# Substitutions in a minibinder against ribosome hibernation promoting factor

The target is bacterial ribosome hibernation promoting factor, or possibly one domain of it.

Target sequence: MKLHITARHFTAPEPLKAFARQEVARLEKYYDGIIEGEVILSWEKQTQVAEVLLKVYGQRLAATEKSENIRKSITLAVDKLERQVKKYKERLHKRGNGKAEREFDARRVAAM

The site spans target helix residues P15, L16, F19, I70 and R71, strand residues W43 and Q48, and loop residues H9, F10, T11, P13, K45, Q46, E68 and N69. The binder is a helical protein of 73 residues.

Starting binder sequence: SGEEAKRLEDDLIDIYVNLQKLPQVLEEAKSPEEAEKALEKTIRVFRKNLSPEMAEIGIKEAEEIYEEYKAAQ

Predicted complex (target, then binder):
Amino acid sequence: MKLHITARHFTAPEPLKAFARQEVARLEKYYDGIIEGEVILSWEKQTQVAEVLLKVYGQRLAATEKSENIRKSITLAVDKLERQVKKYKERLHKRGNGKAEREFDARRVAAM
Amino acid sequence: SGEEAKRLEDDLIDIYVNLQKLPQVLEEAKSPEEAEKALEKTIRVFRKNLSPEMAEIGIKEAEEIYEEYKAAQ
Repeated sequence: MKLHITARHFTAPEPLKAFARQEVARLEKYYDGIIEGEVILSWEKQTQVAEVLLKVYGQRLAATEKSENIRKSITLAVDKLERQVKKYKERLHKRGNGKAEREFDARRVAAM
Repeated sequence: SGEEAKRLEDDLIDIYVNLQKLPQVLEEAKSPEEAEKALEKTIRVFRKNLSPEMAEIGIKEAEEIYEEYKAAQ
């Protein structure tokens, strides 16, 4: 997926950006149709805030978490999105009788 | 080891982020008690989230920032 990381009012060091990329990438093992992601890092006084947004087909998924630790806030937000991604994939399976997934699978097989 | 290097890097990130903000929080303090609480919270965060060795490093630096702030008051 295409991922953007933005830090507001501070400079995010490259190791922090790498951590955020690794955490968001975990979501791809649950659903490989994530198109884009954005991580917005900020703080409110002494609360460190991570907002993570994902673009999937037909909608956006979002989570915001706050804690005393920016890495923990990122992980908590990604954990919250993991549940949303699983529910999104589950709704696609139940609602569409698998039509969207069958079309997706057919395209993947044809590309092989 | 790569795992030890990653943990060290994680701890350094945590120190950097908290220490970058501490001077700003101290300048915005409206009382000596509020400034002291900001330092105490930073120390608590370091002890809670870092290895003992990295916590000592972060706390020492936070205390130096606080002493400079107090000297400027």

All effects described here are computed from the interfaces of predicted structures, and none is measured. Each candidate is compared with the parent sequence, the best design up to that point. Residues below belong to the binder unless marked as the target's.

## 1. E9->D and D14->G

Together, E9->D and D14->G in helix 1 are predicted to be deleterious. In the parent sequence, E9 rests against target P15, while D14 hydrogen-bonds to target N69 and forms a salt bridge with target R71. The candidate has no reliable placement, so its contacts are unknown. Glycine removes the carboxylate and tends to loosen helices, but the shorter side chain at position 9 may also contribute.

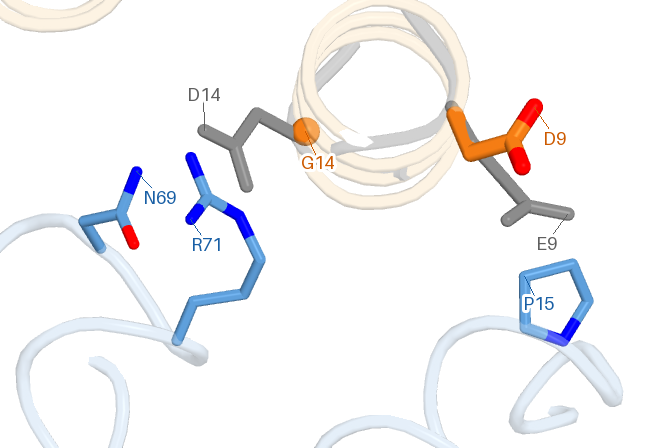
E9->D and D14->G are overlaid on the parent pose, with old side chains in gray, new ones in orange and target P15, N69 and R71 in blue. Only one of the repeated predictions is pictured each time, with dashes for its possible hydrogen bonds; the description keeps to bonds found in a majority of the models.

## 2. V17->Y and V45->R

Predicted binding is weaker with V17->Y in helix 1 and V45->R in helix 2. V17 originally sits against target W43 and I70, and V45 against target E68. Tyrosine may be too large for the hydrophobic space that valine fills, although the candidate's position is too uncertain to confirm this.

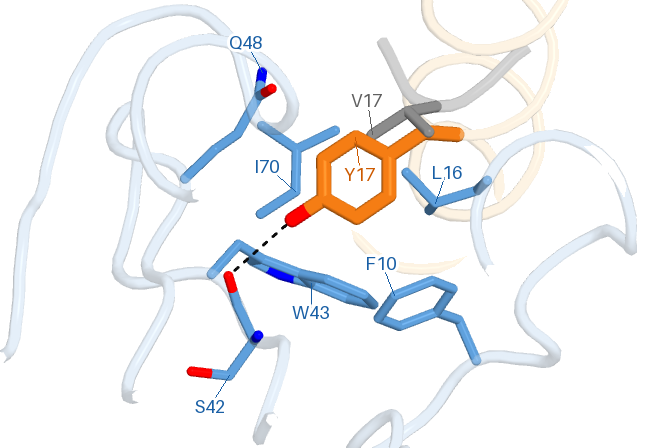
V17->Y is shown among target F10, L16, W43 and I70.

## 3. D10->E and D14->G

The modelled interface deteriorates with D10->E and D14->G. Both parent aspartates, a turn apart on helix 1, pair with the positive charge of target R71. No dependable complex emerges for the candidate. Glutamate preserves the charge at position 10, which makes glycine the likelier cause.

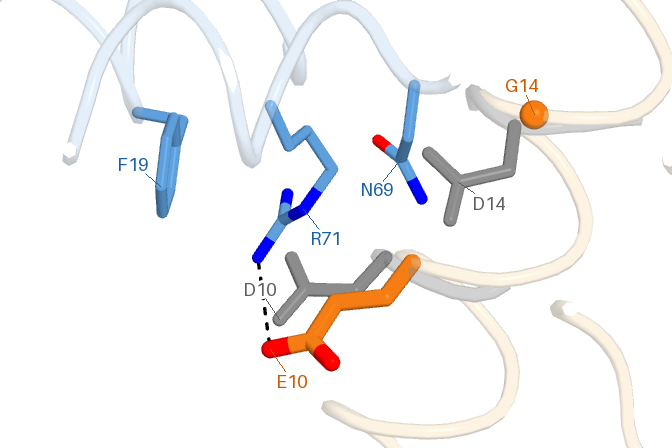
D10->E and D14->G appear beside target F19, N69 and R71.

## 4. D14->I and N18->D

Combining D14->I with N18->D makes the modelled interaction weaker. Isoleucine cannot reproduce the polar bonds from D14 to target N69 and R71. Further along helix 1, N18 hydrogen-bonds to target Q48, and aspartate lacks its donor group. Either change could matter, since the candidate cannot be placed with confidence.

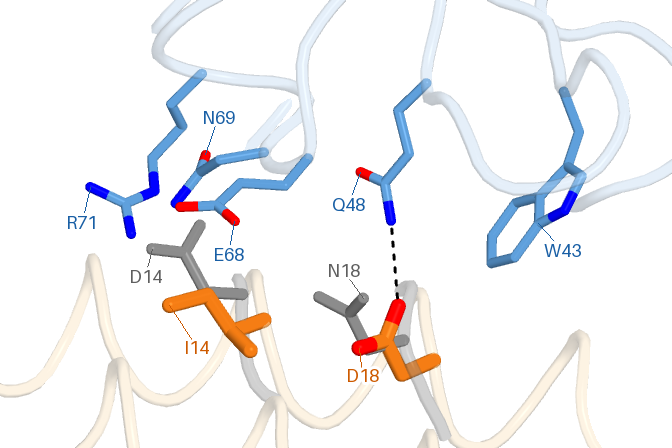
D14->I and N18->D are drawn with target Q48, N69 and R71.

## 5. D14->Q and V45->R

The pair D14->Q and V45->R is predicted to be deleterious. Glutamine can form hydrogen bonds but lacks the charge for a salt bridge with target R71. Arginine could in principle pair with target E68, which V45 touches, but there is no trustworthy pose to show it.

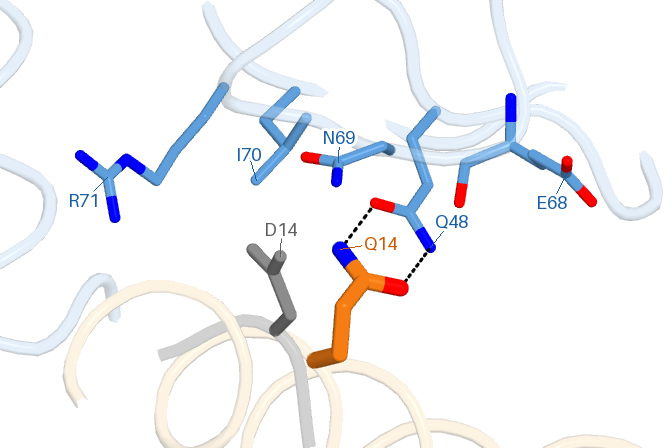
D14->Q is shown near target N69, I70 and R71.

## 6. D14->Q and N49->A

With D14->Q and N49->A, predicted binding is weaker. N49 in helix 2 only grazes target N69 in the parent sequence, so alanine appears to give up little. Losing the charge of D14 opposite target R71 is the more plausible explanation, though the new arrangement is again unresolved.

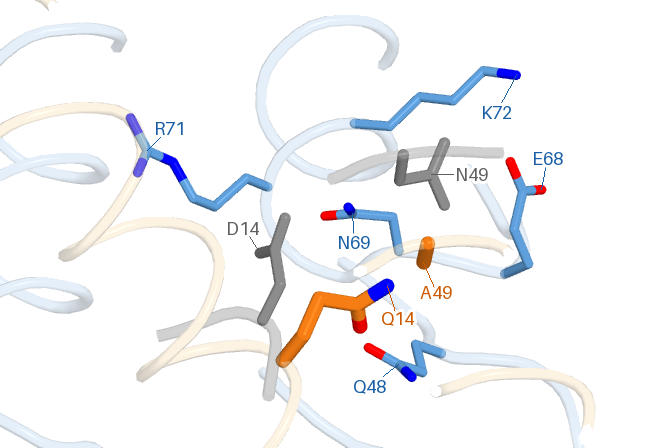
D14->Q and N49->A appear with target E68, N69 and R71.

## 7. E9->L and D14->T

The modelled interaction gets weaker with E9->L and D14->T. Leucine is chemically compatible with target P15, the neighbor of E9, whereas threonine is uncharged and less suited to a helix. This candidate also lacks a dependable pose. Every substitution of D14 accompanies a weaker prediction, suggesting that its bonds to target N69 and R71 matter, but none is made alone. The starting design remains the parent sequence.

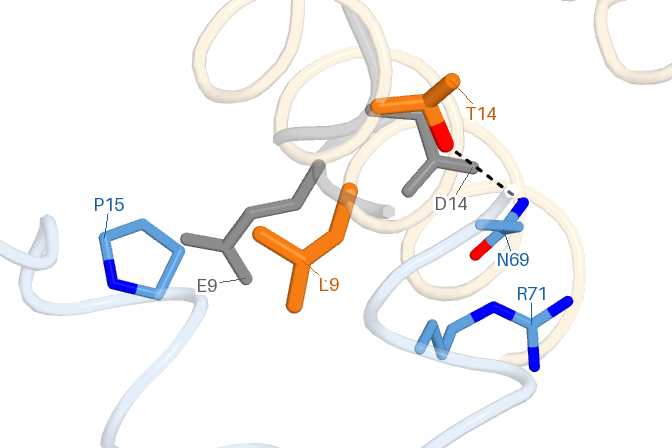
E9->L and D14->T are drawn beside target P15, N69 and R71.

## 8. D10->Y and Q20->Y

Introducing D10->Y and Q20->Y in helix 1 is predicted to be beneficial. Y10 gives up the salt bridge and backbone hydrogen bond to target R71, but still lies against that arginine and now reaches target F19. A ring can cover nonpolar parts of both, which may repay the loss.

Y20 keeps the contact with target F10 but loses the hydrogen bond to the backbone of target T11, which now bonds to Y16. The individual effects cannot be separated, and both substitutions are carried forward.

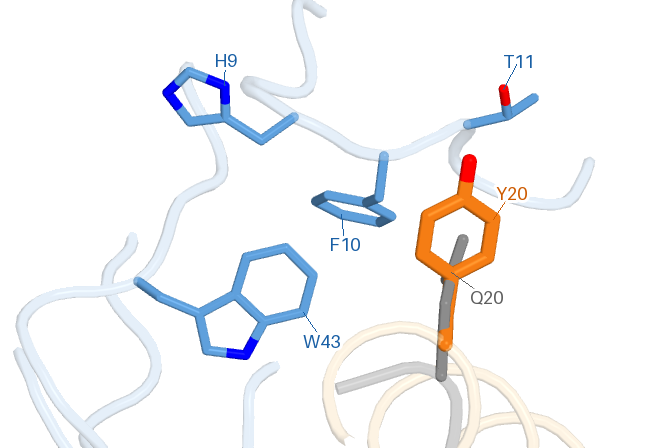
Q20->Y is shown with target H9, F10, T11 and W43.

## 9. K21->I

The modelled interface improves greatly with K21->I alone. In helix 1, K21 leans on target W43 and hydrogen-bonds to the backbone of target Q46. I21 instead nestles against target W43, Q46 and Q48. A compact hydrophobic side chain probably suits the tryptophan surface and avoids partly burying a charge.

Nearby, V25 gains contacts with target K45 and Q46, and T42 gains a hydrogen bond to target Q46, suggesting a closer fit to this loop. Q24 loses its bond to the backbone of target H9. I21 joins the parent sequence.

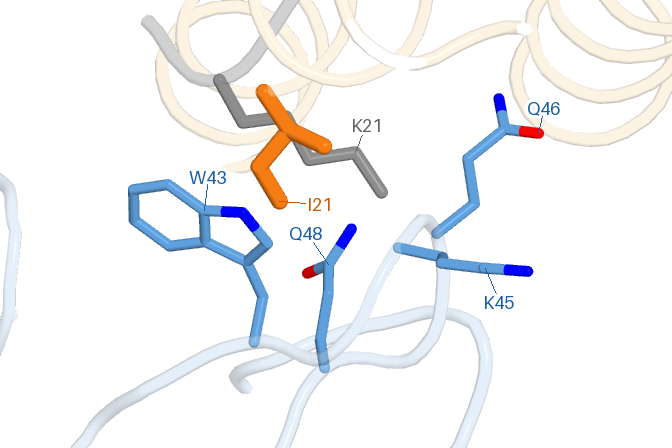
K21->I appears among target W43, K45, Q46 and Q48.

## 10. Y10->V and Y16->Q

Predicted binding is weaker after Y10->V and Y16->Q, both in helix 1. V10 still touches target R71 but no longer reaches target F19. Q16 stays against target P13 but lacks the tyrosine's bond to the backbone of target T11. These losses appear to outweigh a restored bond from Q24 to target H9 and a new contact between V25 and target W43. Neither substitution is kept.

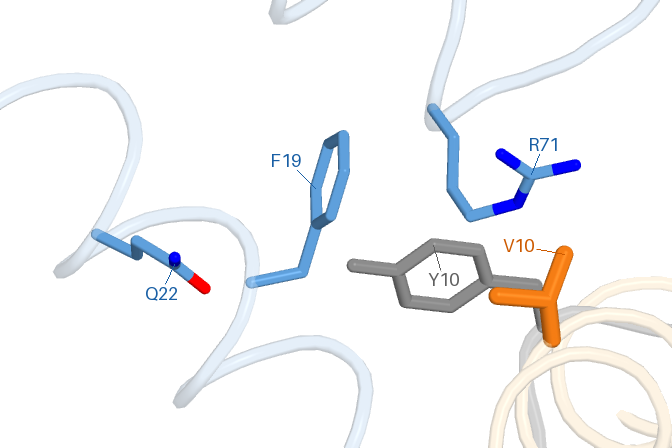
Y10->V is drawn with target F19, Q22 and R71.

## 11. Y16->S and Y20->Q

The modelled interaction gets stronger with Y16->S and Y20->Q. S16 only brushes target P13 and gives up the bond to the backbone of target T11. Q20, the starting residue restored, takes over that bond and lies against target F10 and T11, whereas Y20 touches target F10 and W43.

Elsewhere, V17 reaches target F10, V25 meets target W43, and Q24 bonds to the backbone of target H9. Removing two bulky rings may let the helix settle against this loop, where glutamine amides suit the exposed backbone. Both substitutions enter the parent sequence.

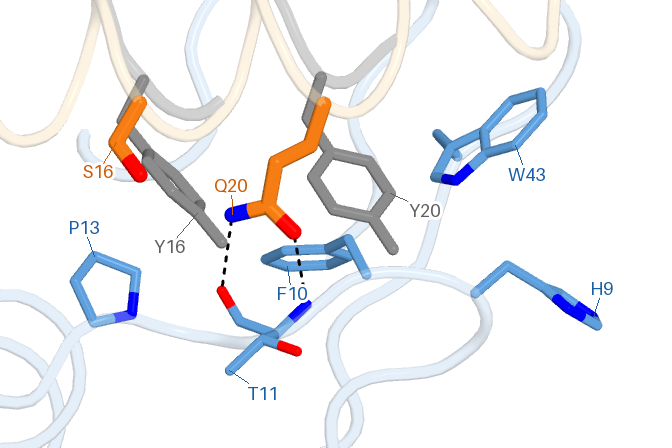
Y16->S and Y20->Q are shown along target H9, F10, T11 and P13.

## 12. N18->A and E64->R

The combination of N18->A and E64->R is predicted to be neutral. A18 loses the hydrogen bond to target Q48 and hardly reaches it, while position 64 in helix 3 makes no consistent target contact with either side chain. The N18 bond therefore seems dispensable here. The parent sequence is unchanged.

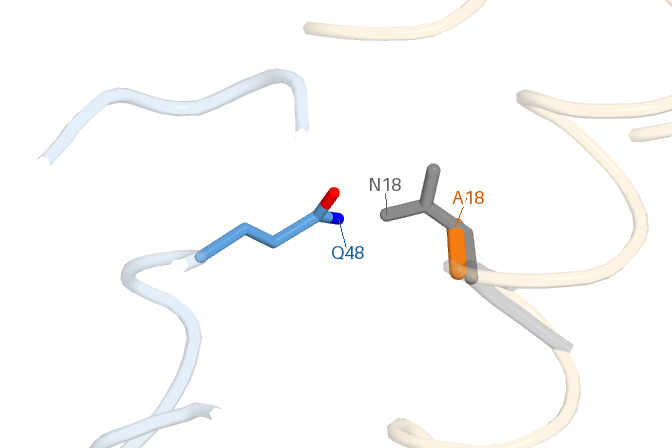
N18->A appears next to target Q48.

## 13. Y10->D and I21->F

With Y10->D and I21->F, predicted binding is much weaker. D10 recovers the salt bridge to target R71 but loses target F19. F21 keeps the contacts of I21 with target W43 and Q48 and adds target F10.

However, V17 separates from target F10, V25 separates from target K45, and the A38 backbone loses its bond to target Q46. The larger ring may wedge the surfaces apart, although its effect is not isolated. The candidate is set aside.

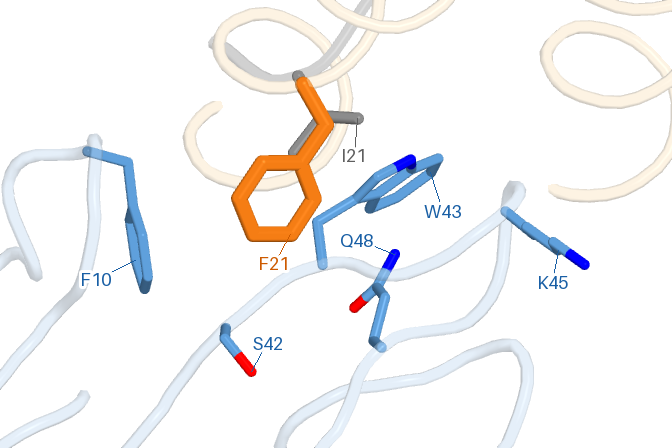
I21->F is drawn among target F10, W43, K45 and Q48.

## 14. Y10->E and N49->H

The modelled interaction is about as strong with Y10->E and N49->H. E10 stays against target R71, exchanging the contact with target F19 for a salt bridge to the arginine. H49 preserves the hydrogen bond that N49 now makes to target E68. Charge pairing may thus stand in for aromatic packing at position 10. Neither substitution is adopted.

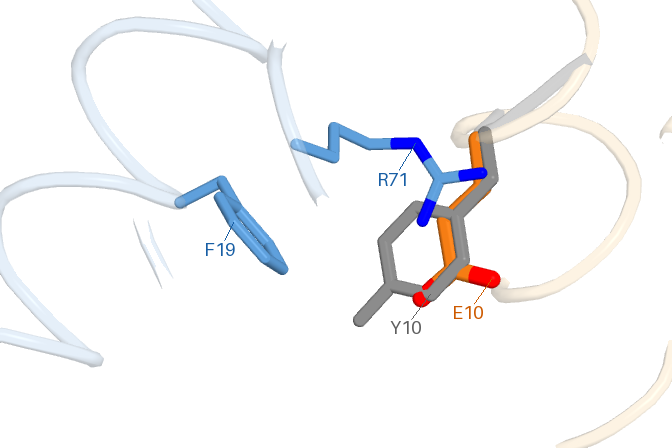
Y10->E is shown beside target F19 and R71.

## 15. I13->F and T42->H

The modelled interface deteriorates sharply with I13->F in helix 1 and T42->H in helix 2. I13 fits against target P15, L16 and R71, and F13 additionally touches target P13 and F19. Yet V17 loses target I70, V25 loses target K45, and H42 fails to keep the threonine's hydrogen bond to target Q46. Crowding by the phenyl ring, the missing bond, or both could be responsible. The parent sequence stands.

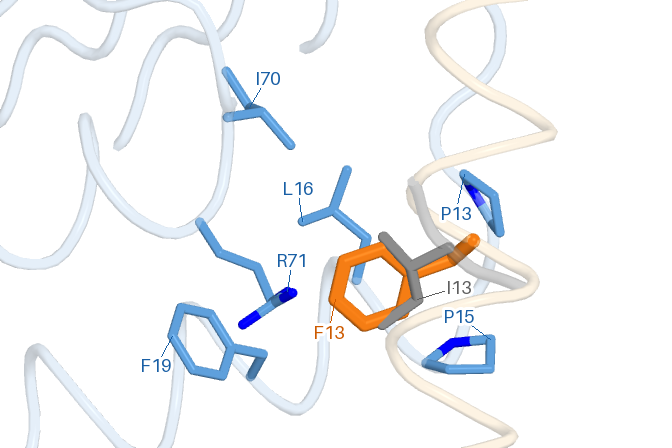
I13->F appears with target P13, P15, L16, F19, I70 and R71.

## 16. N18->Q

On its own, N18->Q is predicted to be neutral. The longer amide hydrogen-bonds to the backbone of target E68 in place of target Q48, apparently an even exchange. N18 is retained.

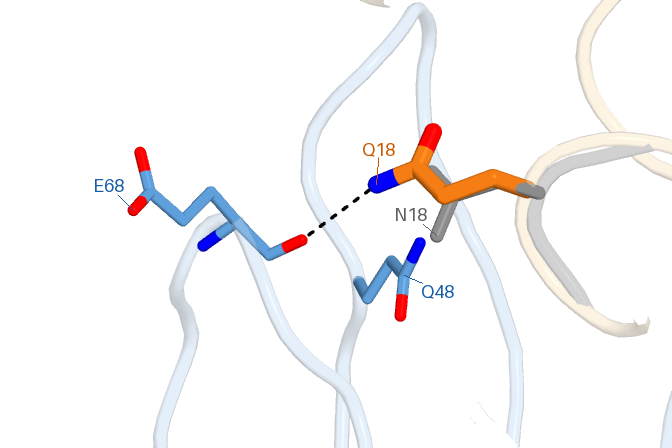
N18->Q is drawn with target Q48 and E68.

## 17. Y10->W and N49->R

Predicted binding is essentially unchanged by Y10->W and N49->R. Like tyrosine, W10 covers target F19 and R71. R49 replaces the hydrogen bond to target E68 with a salt bridge and also touches target N69. It comes close to the positive charges of target R71 and K72, however, which may cancel the attraction. Neither substitution is carried forward.

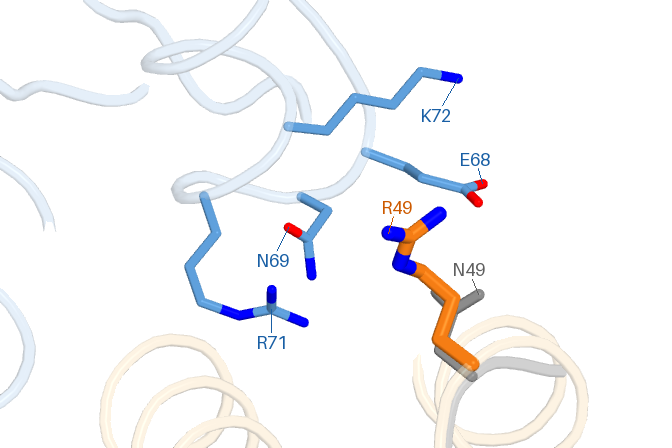
N49->R is shown near target E68, N69, R71 and K72.

## The final design and what the predictions favor

Candidate 11 is the best design overall. It differs from the start by D10->Y, Y16->S and K21->I, and its predicted binding is much stronger, with a confidently modelled interface.

Final binder sequence: SGEEAKRLEYDLIDISVNLQILPQVLEEAKSPEEAEKALEKTIRVFRKNLSPEMAEIGIKEAEEIYEEYKAAQ

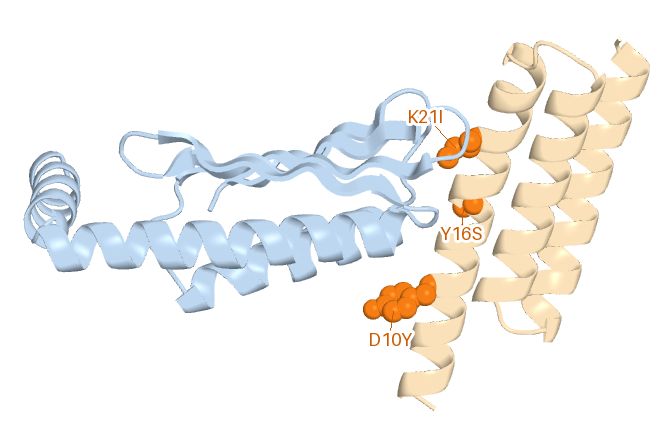
The whole final complex shows the target in pale blue and the binder in pale orange, with side chains that differ from the start as orange spheres.

The predictions favor compact hydrophobic side chains along helix 1: I13 against target P15 and L16, V17 against target F10 and I70, and I21 and V25 against target W43. Isoleucine at position 21 has the clearest support, as its large gain comes from a single substitution.

Around this core, they favor D14 paired with target N69 and R71, and a small residue at position 16 together with Q20, which bonds to the backbone of target T11. In helix 2, T42 supplies a hydrogen bond to target Q46. Position 10 appears to accept either an aromatic ring spanning target F19 and R71 or a glutamate paired with the arginine. Position 18 tolerates alanine or glutamine, and position 49 accepts several polar partners for target E68.

The predictions disfavor replacing D14 or placing aromatic rings at positions 13, 17 and 21, although these cautions all rest on paired substitutions. A larger side chain can touch more of the target while its neighbors lose their fit.